Designing a minibinder against a Burkholderiaceae thioesterase domain protein

The site on this thioesterase domain-containing protein posed a mixed chemical problem. An exposed strand offered backbone hydrogen bonds, but around it aromatic and aliphatic side chains lay among arginines and acids. A binder had to cover the greasy parts while accommodating the charges. All structures and binding changes here came from a computational model that judged predicted interfaces, and none was measured.

Target sequence: MKLNPFIDLLGARVEVWRDGYAEIVLPVTPSLQNSGGILHGGVTAALLDSVCGLAGLFNREAGKQRVGSTLSLTLSYLEKGVGTHIVGKGYVQREGRSVFFANGEAWTDSGVLIATAQGVFSHATFAA

Starting binder: SRRHDGLIVETEPSEYSTPEDPRVFVKVYDEKGKALVELFNKPANEPVSYEDDDGNLVVIPPEQ

Folding the sequences together gives this model.
């Protein structure tokens, strides 16, 4: 599945998507790193924004599409982003009528938690 | 598609599949057509595995 042009440019791909949960994998390429070989924090933010939003937008009904936008996103950077790929995991914490709250975690391929996120997202359902 | 314990499983080749590492895109539905999970890059020889809404692990054997 392709996400959006910016996420596609980064090489991210969706691995798992179900109601309230998603996983996105991001291969780490040199263009995504700083000069010290550490993943740019902005890339981690893009990954967590995408996976948190995706978690709340799983299509529940045939013939309909869920859409949404980020309203806020707060990140905590816990460890340096070093590895061959990063797995973003997003899960809905609470869903309201027009918004949902989701949490995200970014993990290296060696099992290091490098960042967490908390976000608020709009959502709406339209005929597809 | 195939059926397993009241679930409908649809499988397609993954974009990242290779002869050395065959991968599939899997969609699982209930019998009423509700989408339950999409797995975008599952190893072809591994079971479908996901957590349902109640927190239970669902495991569906690979296609023969």
């Amino acid at each position: 599945m392709k996400l959006n042009p910016f996420i596609d440019l980064l090489g991210a791909r969706v691995e798992v998507w179900r109601d309230g949960y998603a996983e996105i994998v991001l291969p780490v390429t040199p263009s995504l790193q700083n000069s010290g070989g550490i993943l740019h924090g902005g890339v981690t933010a893009a990954l967590l924004d995408s996976v948190c939003g995706l978690a709340g937008l799983f299509n529940r009904e045939a013939g309909k599409q869920r859409v949404g936008s980020t309203l806020s996103l707060t990140l905590s950077y816990l460890e340096k982003g070093v590895g061959t790929h990063i797995v973003g995991k997003g899960y809905v914490q609470r869903e309201g009528r027009s918004v949902f709250f989701a949490n995200g975690e970014a993990w290296t391929d060696s099992g290091v938690l490098i960042a967490t996120a908390q976000g608020v997202f709009s959502h709406a359902t339209f005929a597809a | 598609s195939r059926r397993h314990d009241g679930l409908i499983v649809e499988t397609e080749p993954s974009e990242y599949s290779t002869p050395e590492d065959p991968r599939v895109f899997v969609k699982v539905y209930d019998e009423k057509g509700k989408a339950l999970v999409e797995l975008f890059n599952k190893p072809a020889n591994e079971p479908v595995s996901y957590e349902d809404d109640d927190g239970n692990l669902v495991v569906i054997p690979p296609e023969q």

In the starting model, the binder's fourth strand ran alongside the target's, with backbone hydrogen bonds from binder E38 to target W17 and from binder F40 to target E15. Each round modified the current lead, meaning the best design so far, and was compared with it.

Round 1. The substitutions were L36V and E51W. Binder L36 had grazed target R18, D19 and F58, while E51, on the fifth strand, had held R18 through a salt bridge and a backbone hydrogen bond. The variant plausibly bound worse, according to the prediction. No reliable pose emerged, so neither substitution could be singled out, and both were dropped.

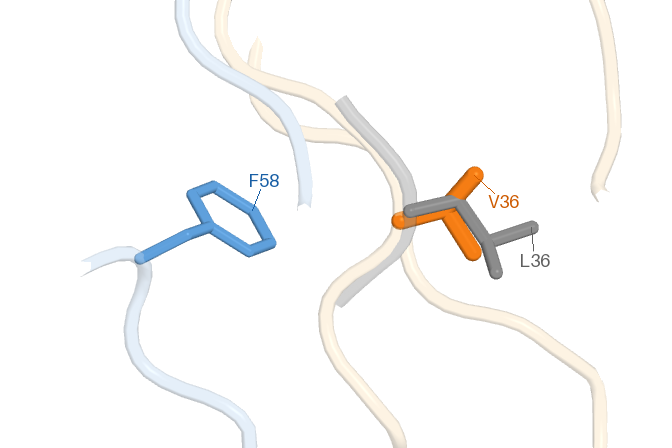
L36V near target F58, with the old side chain in gray, the new one in orange and target residues in blue. Throughout, dashed lines are the polar contacts of just the one model drawn; the text goes by what most predictions agree on, which may be fewer bonds.

Round 2. E51Q removed the charge from the binder's partner for target R18. Predicted affinity was roughly maintained, and the lead stayed. Glutamine kept the backbone hydrogen bond and replaced the salt bridge with a neutral hydrogen bond, suggesting that the charge added little.

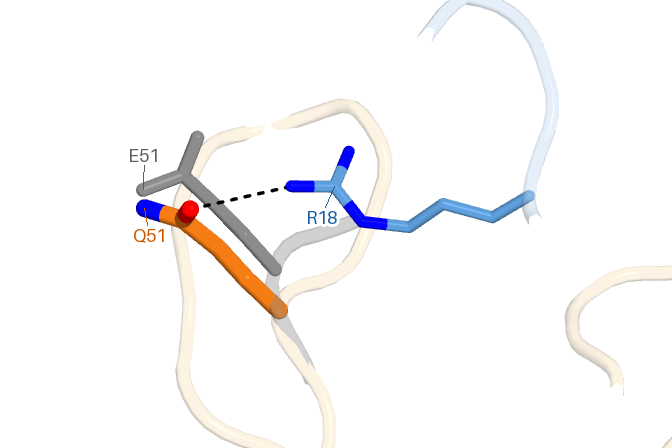
E51Q beside target R18.

Round 3. E51P replaced the same salt-bridging glutamate with proline. Computed affinity rose, and this became the current lead. P51 rested against target R18 without either polar interaction. Arginine has a hydrocarbon stem and a flat head, which a compact nonpolar ring may have suited.

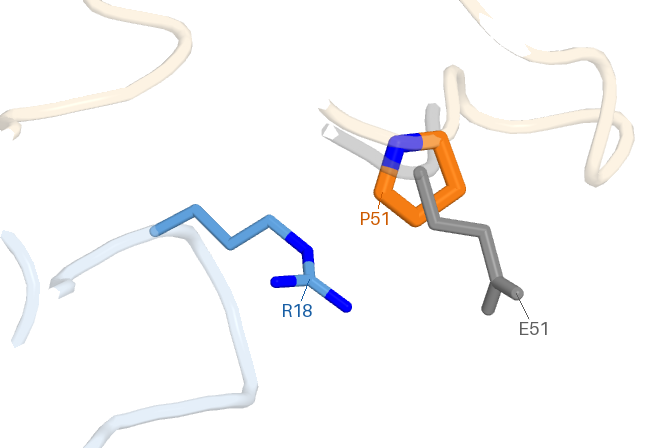
E51P beside target R18.

Round 4. L36I, F40R and N41E all fell on the binder's fourth strand. F40 had nestled among target M1, V14, E15 and W17, L36 had been peripheral, and N41 had brushed target R13 and E15. Following these substitutions, the binder was predicted to bind far more weakly, and they were discarded. The model could not place it confidently. A charge in phenylalanine's largely nonpolar niche was a likely culprit, though it was not tested alone.

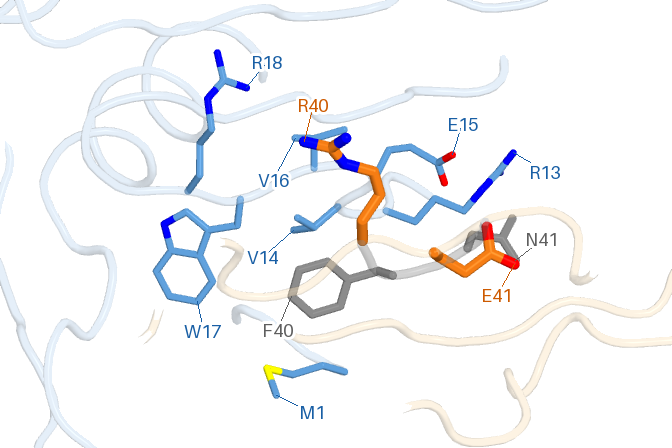
F40R and N41E, with the variant laid onto the earlier design's pose, near target M1 and R13 through R18.

Round 5. L36R put a long, charged side chain where leucine had skimmed target R18, D19 and F58. The variant was expected to roughly equal the current lead, which was retained. Arginine made the same marginal contacts, so this side chain probably contributed little.

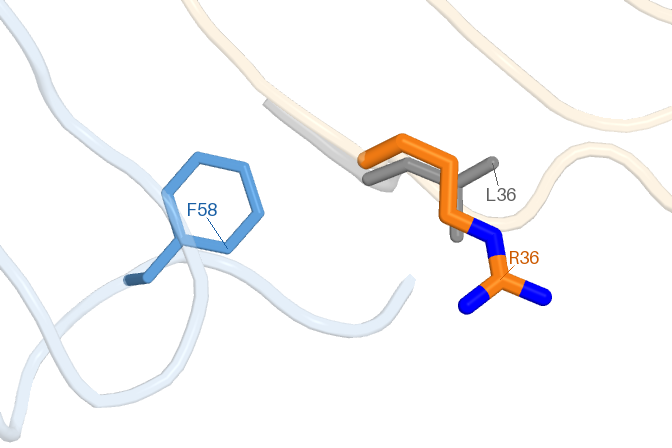
L36R near target F58.

Round 6. E38M came with E63A. Binder E38 had bonded to the backbone of target W17 and leaned on F58, while E63 had no lasting target contact. The pair made modelled binding stronger and was carried forward. M38 kept the strand pairing and lay against target M1, W17 and F58, whereas A63 stayed clear. A flexible, nonpolar side chain among those residues was the likelier explanation, although it was not isolated.

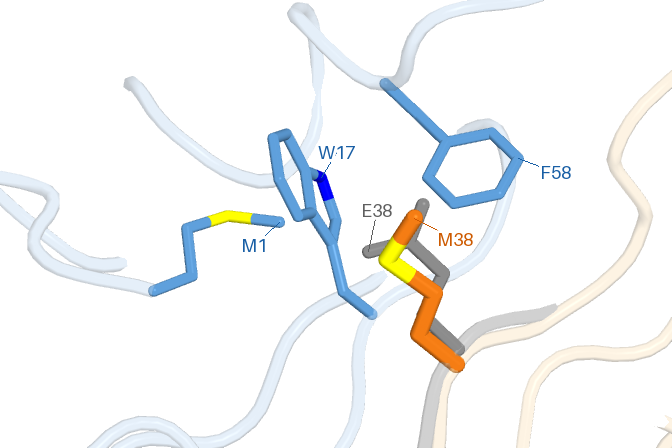
E38M with target M1, W17 and F58.

Round 7. F40L shrank the binder side chain that lay among target M1, V14, E15 and W17. In the model, this variant plausibly bound much worse, so F40 stayed. Leucine kept the backbone bond and the contacts with V14 and E15 but lost M1 and W17, and a new hydrogen bond from binder N41 to target E15 did not compensate. Being hydrophobic was apparently insufficient without the ring's size and shape.

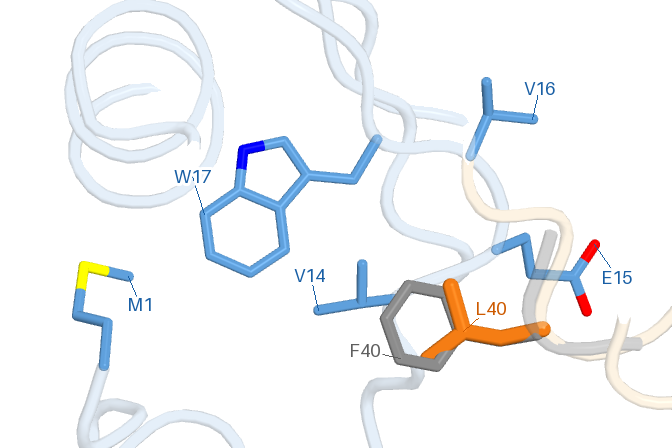
F40L with target M1, V14, E15, V16 and W17.

Round 8. L39M altered the binder residue that sat against target V16. Predicted affinity worsened sharply, and the substitution was dropped. The pose shifted, with M39 taking over the backbone bond to target W17 from M38. Binder A35 and V37 lost target F58 and R18, while binder R23 paired with target E15 but approached the like-charged R13. Leucine's branched shape may have helped hold the strands in register.

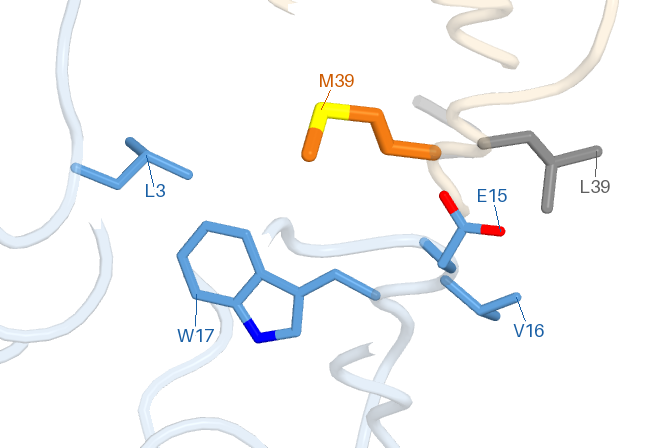
L39M with target L3, E15, V16 and W17.

Round 9. V37L and P51A changed binder residues that both rested on target R18. Computed affinity fell relative to the current lead, and neither was kept. L37 still met R18, but A51 hardly reached it. Losing proline's contact could explain this, as could losing valine's preference for strands.

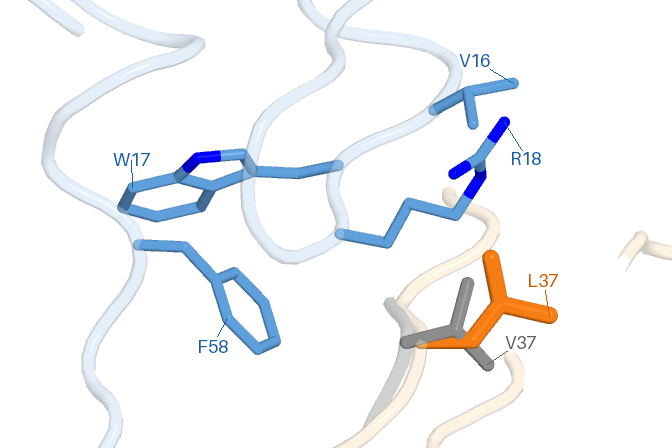
V37L with target V16, W17, R18 and F58.

Round 10. K34R changed a binder loop lysine that had only brushed target R60. Afterwards the binder was predicted to bind more strongly, and it became the lead. R34 settled against R60, and binder D53 gained a salt bridge to that same residue. Arginines can stack despite their like charge, especially with an acid nearby, which may have been the benefit here.

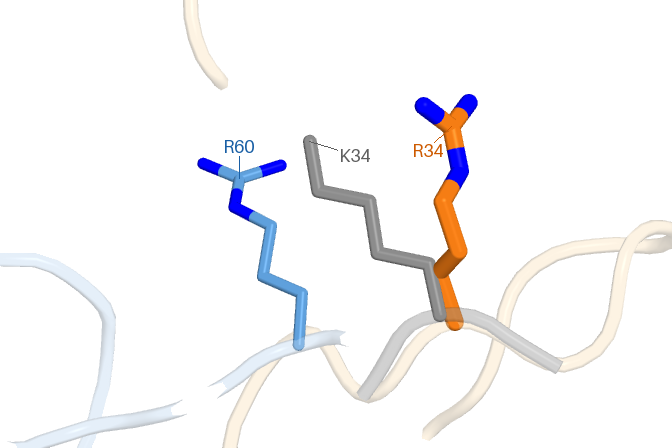
K34R beside target R60.

Round 11. P51E restored the original glutamate where proline had been lying against target R18. The variant was expected to fall short of the current lead, so P51 stayed. The salt bridge and backbone hydrogen bond returned, but binder D53 now sat close to target D19. That repulsion may have contributed, and the result agreed with round 3 in favoring proline.

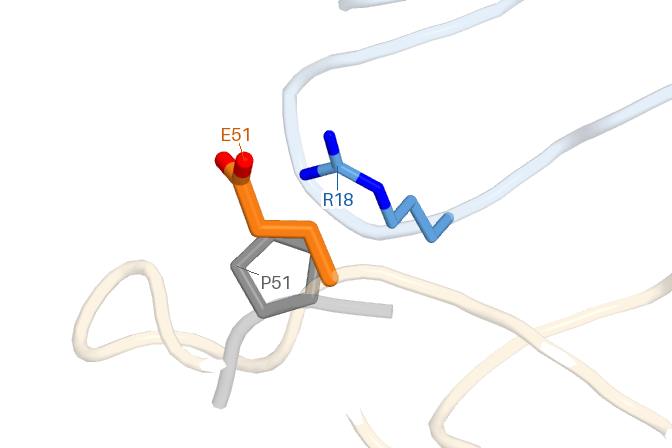
P51E beside target R18.

Round 12. Y16N and G33V were both in binder loops. Y16 had leaned on target R13, and G33 had grazed target R60. Together they made predicted binding much weaker and were discarded. N16 still reached R13, but the pose moved, R34 and A35 lost R60, and A35 also left target F58. Valine may have distorted a turn that needed glycine's flexibility, though the substitutions were not separated.

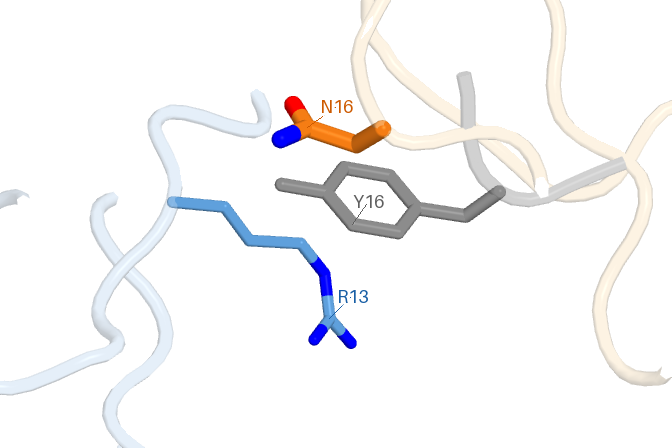
Y16N beside target R13.

Round 13. R34E, A35G and F40Y were combined. Binder R34 had lain against target R60, A35 had touched F58 and R60 and bonded to the R60 backbone, and F40 had occupied its niche by target M1 and V14. The prediction was that this variant plausibly bound far worse, and the lead stood. With no trustworthy pose and both ends of the interface altered, tyrosine's own effect remained unknown.

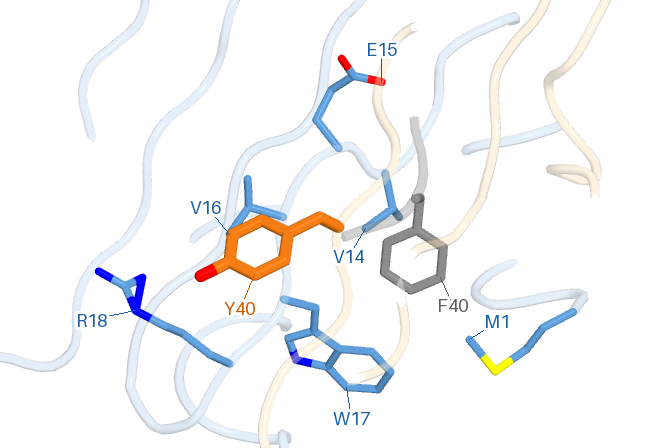
F40Y near target M1 and V14 through R18.

Round 14. The substitutions were Y16T, A35S and D53L. Binder Y16 had contacted target R13, A35 had met F58 and R60, and D53 had formed a salt bridge with R60. Modelled affinity worsened, so none was kept. T16 scarcely reached R13, S35 retained only F58, L53 had no stable contact, and R34 came away from R60. Dismantling the cluster around R60 was a plausible cause.

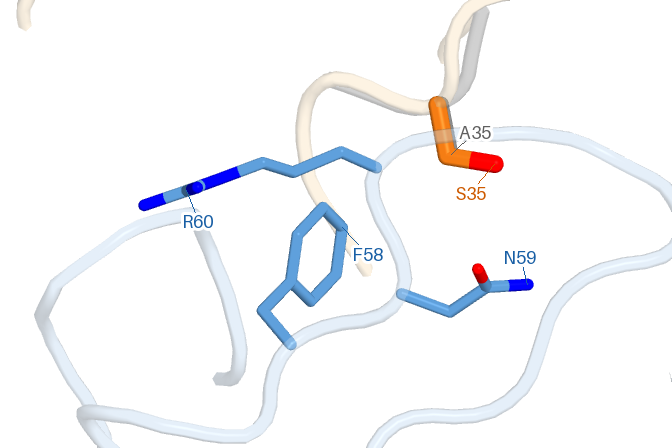
A35S with target F58, N59 and R60.

Round 15. Y16D, F25D and Q64A came together. Of the original binder residues, only Y16 had a steady target contact, with R13. Predicted affinity rose, and all were carried forward. D16 only grazed R13, D25 and A64 made no steady contact, and F40 lost target W17. New salt bridges joined binder E15 to target K2 and binder K42 to target E15. Any benefit seemed indirect, and the contacts did not reveal which substitution produced it.

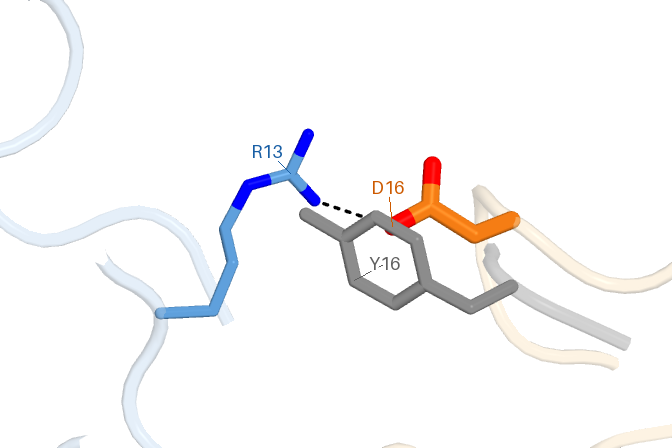
Y16D near target R13.

Round 16. R34Y and F40Q replaced the binder's arginine against target R60 and its phenylalanine against target M1, V14 and E15. Following this pair, the binder was predicted to bind much more weakly, and the lead was unchanged. Y34 touched target R60 and E61, but the D53 salt bridge disappeared. Q40 kept the strand pairing and hydrogen-bonded to the M1 backbone, yet lost side-chain contact with V14 and E15. Poorer nonpolar coverage would fit round 7, though either substitution could have contributed.

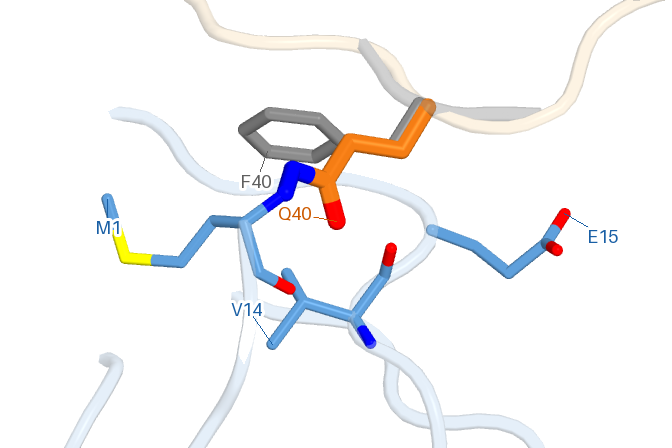
F40Q with target M1, V14 and E15.

The best design overall was the one from round 15, carrying Y16D, F25D, K34R, E38M, E51P, E63A and Q64A. It was predicted to bind far better than the start, with a confidently modelled interface.

Final binder: SRRHDGLIVETEPSEDSTPEDPRVDVKVYDEKGRALVMLFNKPANEPVSYPDDDGNLVVIPPAA

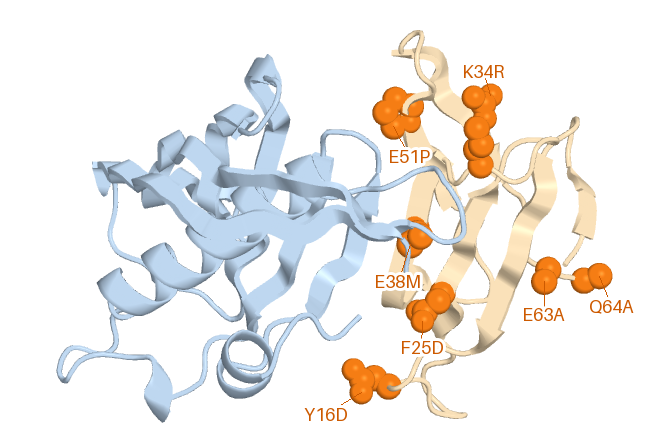
The whole final complex, with the target in pale blue, the binder in pale orange and side chains that differ from the start as orange spheres.

For this target, the predictions favored a binder strand paired with the backbone of target E15 and W17 and lined with well-fitting nonpolar side chains. That meant binder F40 against target M1 and V14, L39 against V16, and probably M38 against W17 and F58. At target R18, they favored proline over glutamate at binder position 51, with V37 alongside. At target R60, they favored binder R34, A35 and D53 together, while salt bridges from binder E15 and K42 accompanied the last gain. Binder position 36 tolerated arginine as well as leucine. The predictions argued against replacing F40 or L39, even with the similarly hydrophobic residues tried, and, less directly, against disturbing the loop from G33 to A35 or assuming that a salt bridge would beat close packing.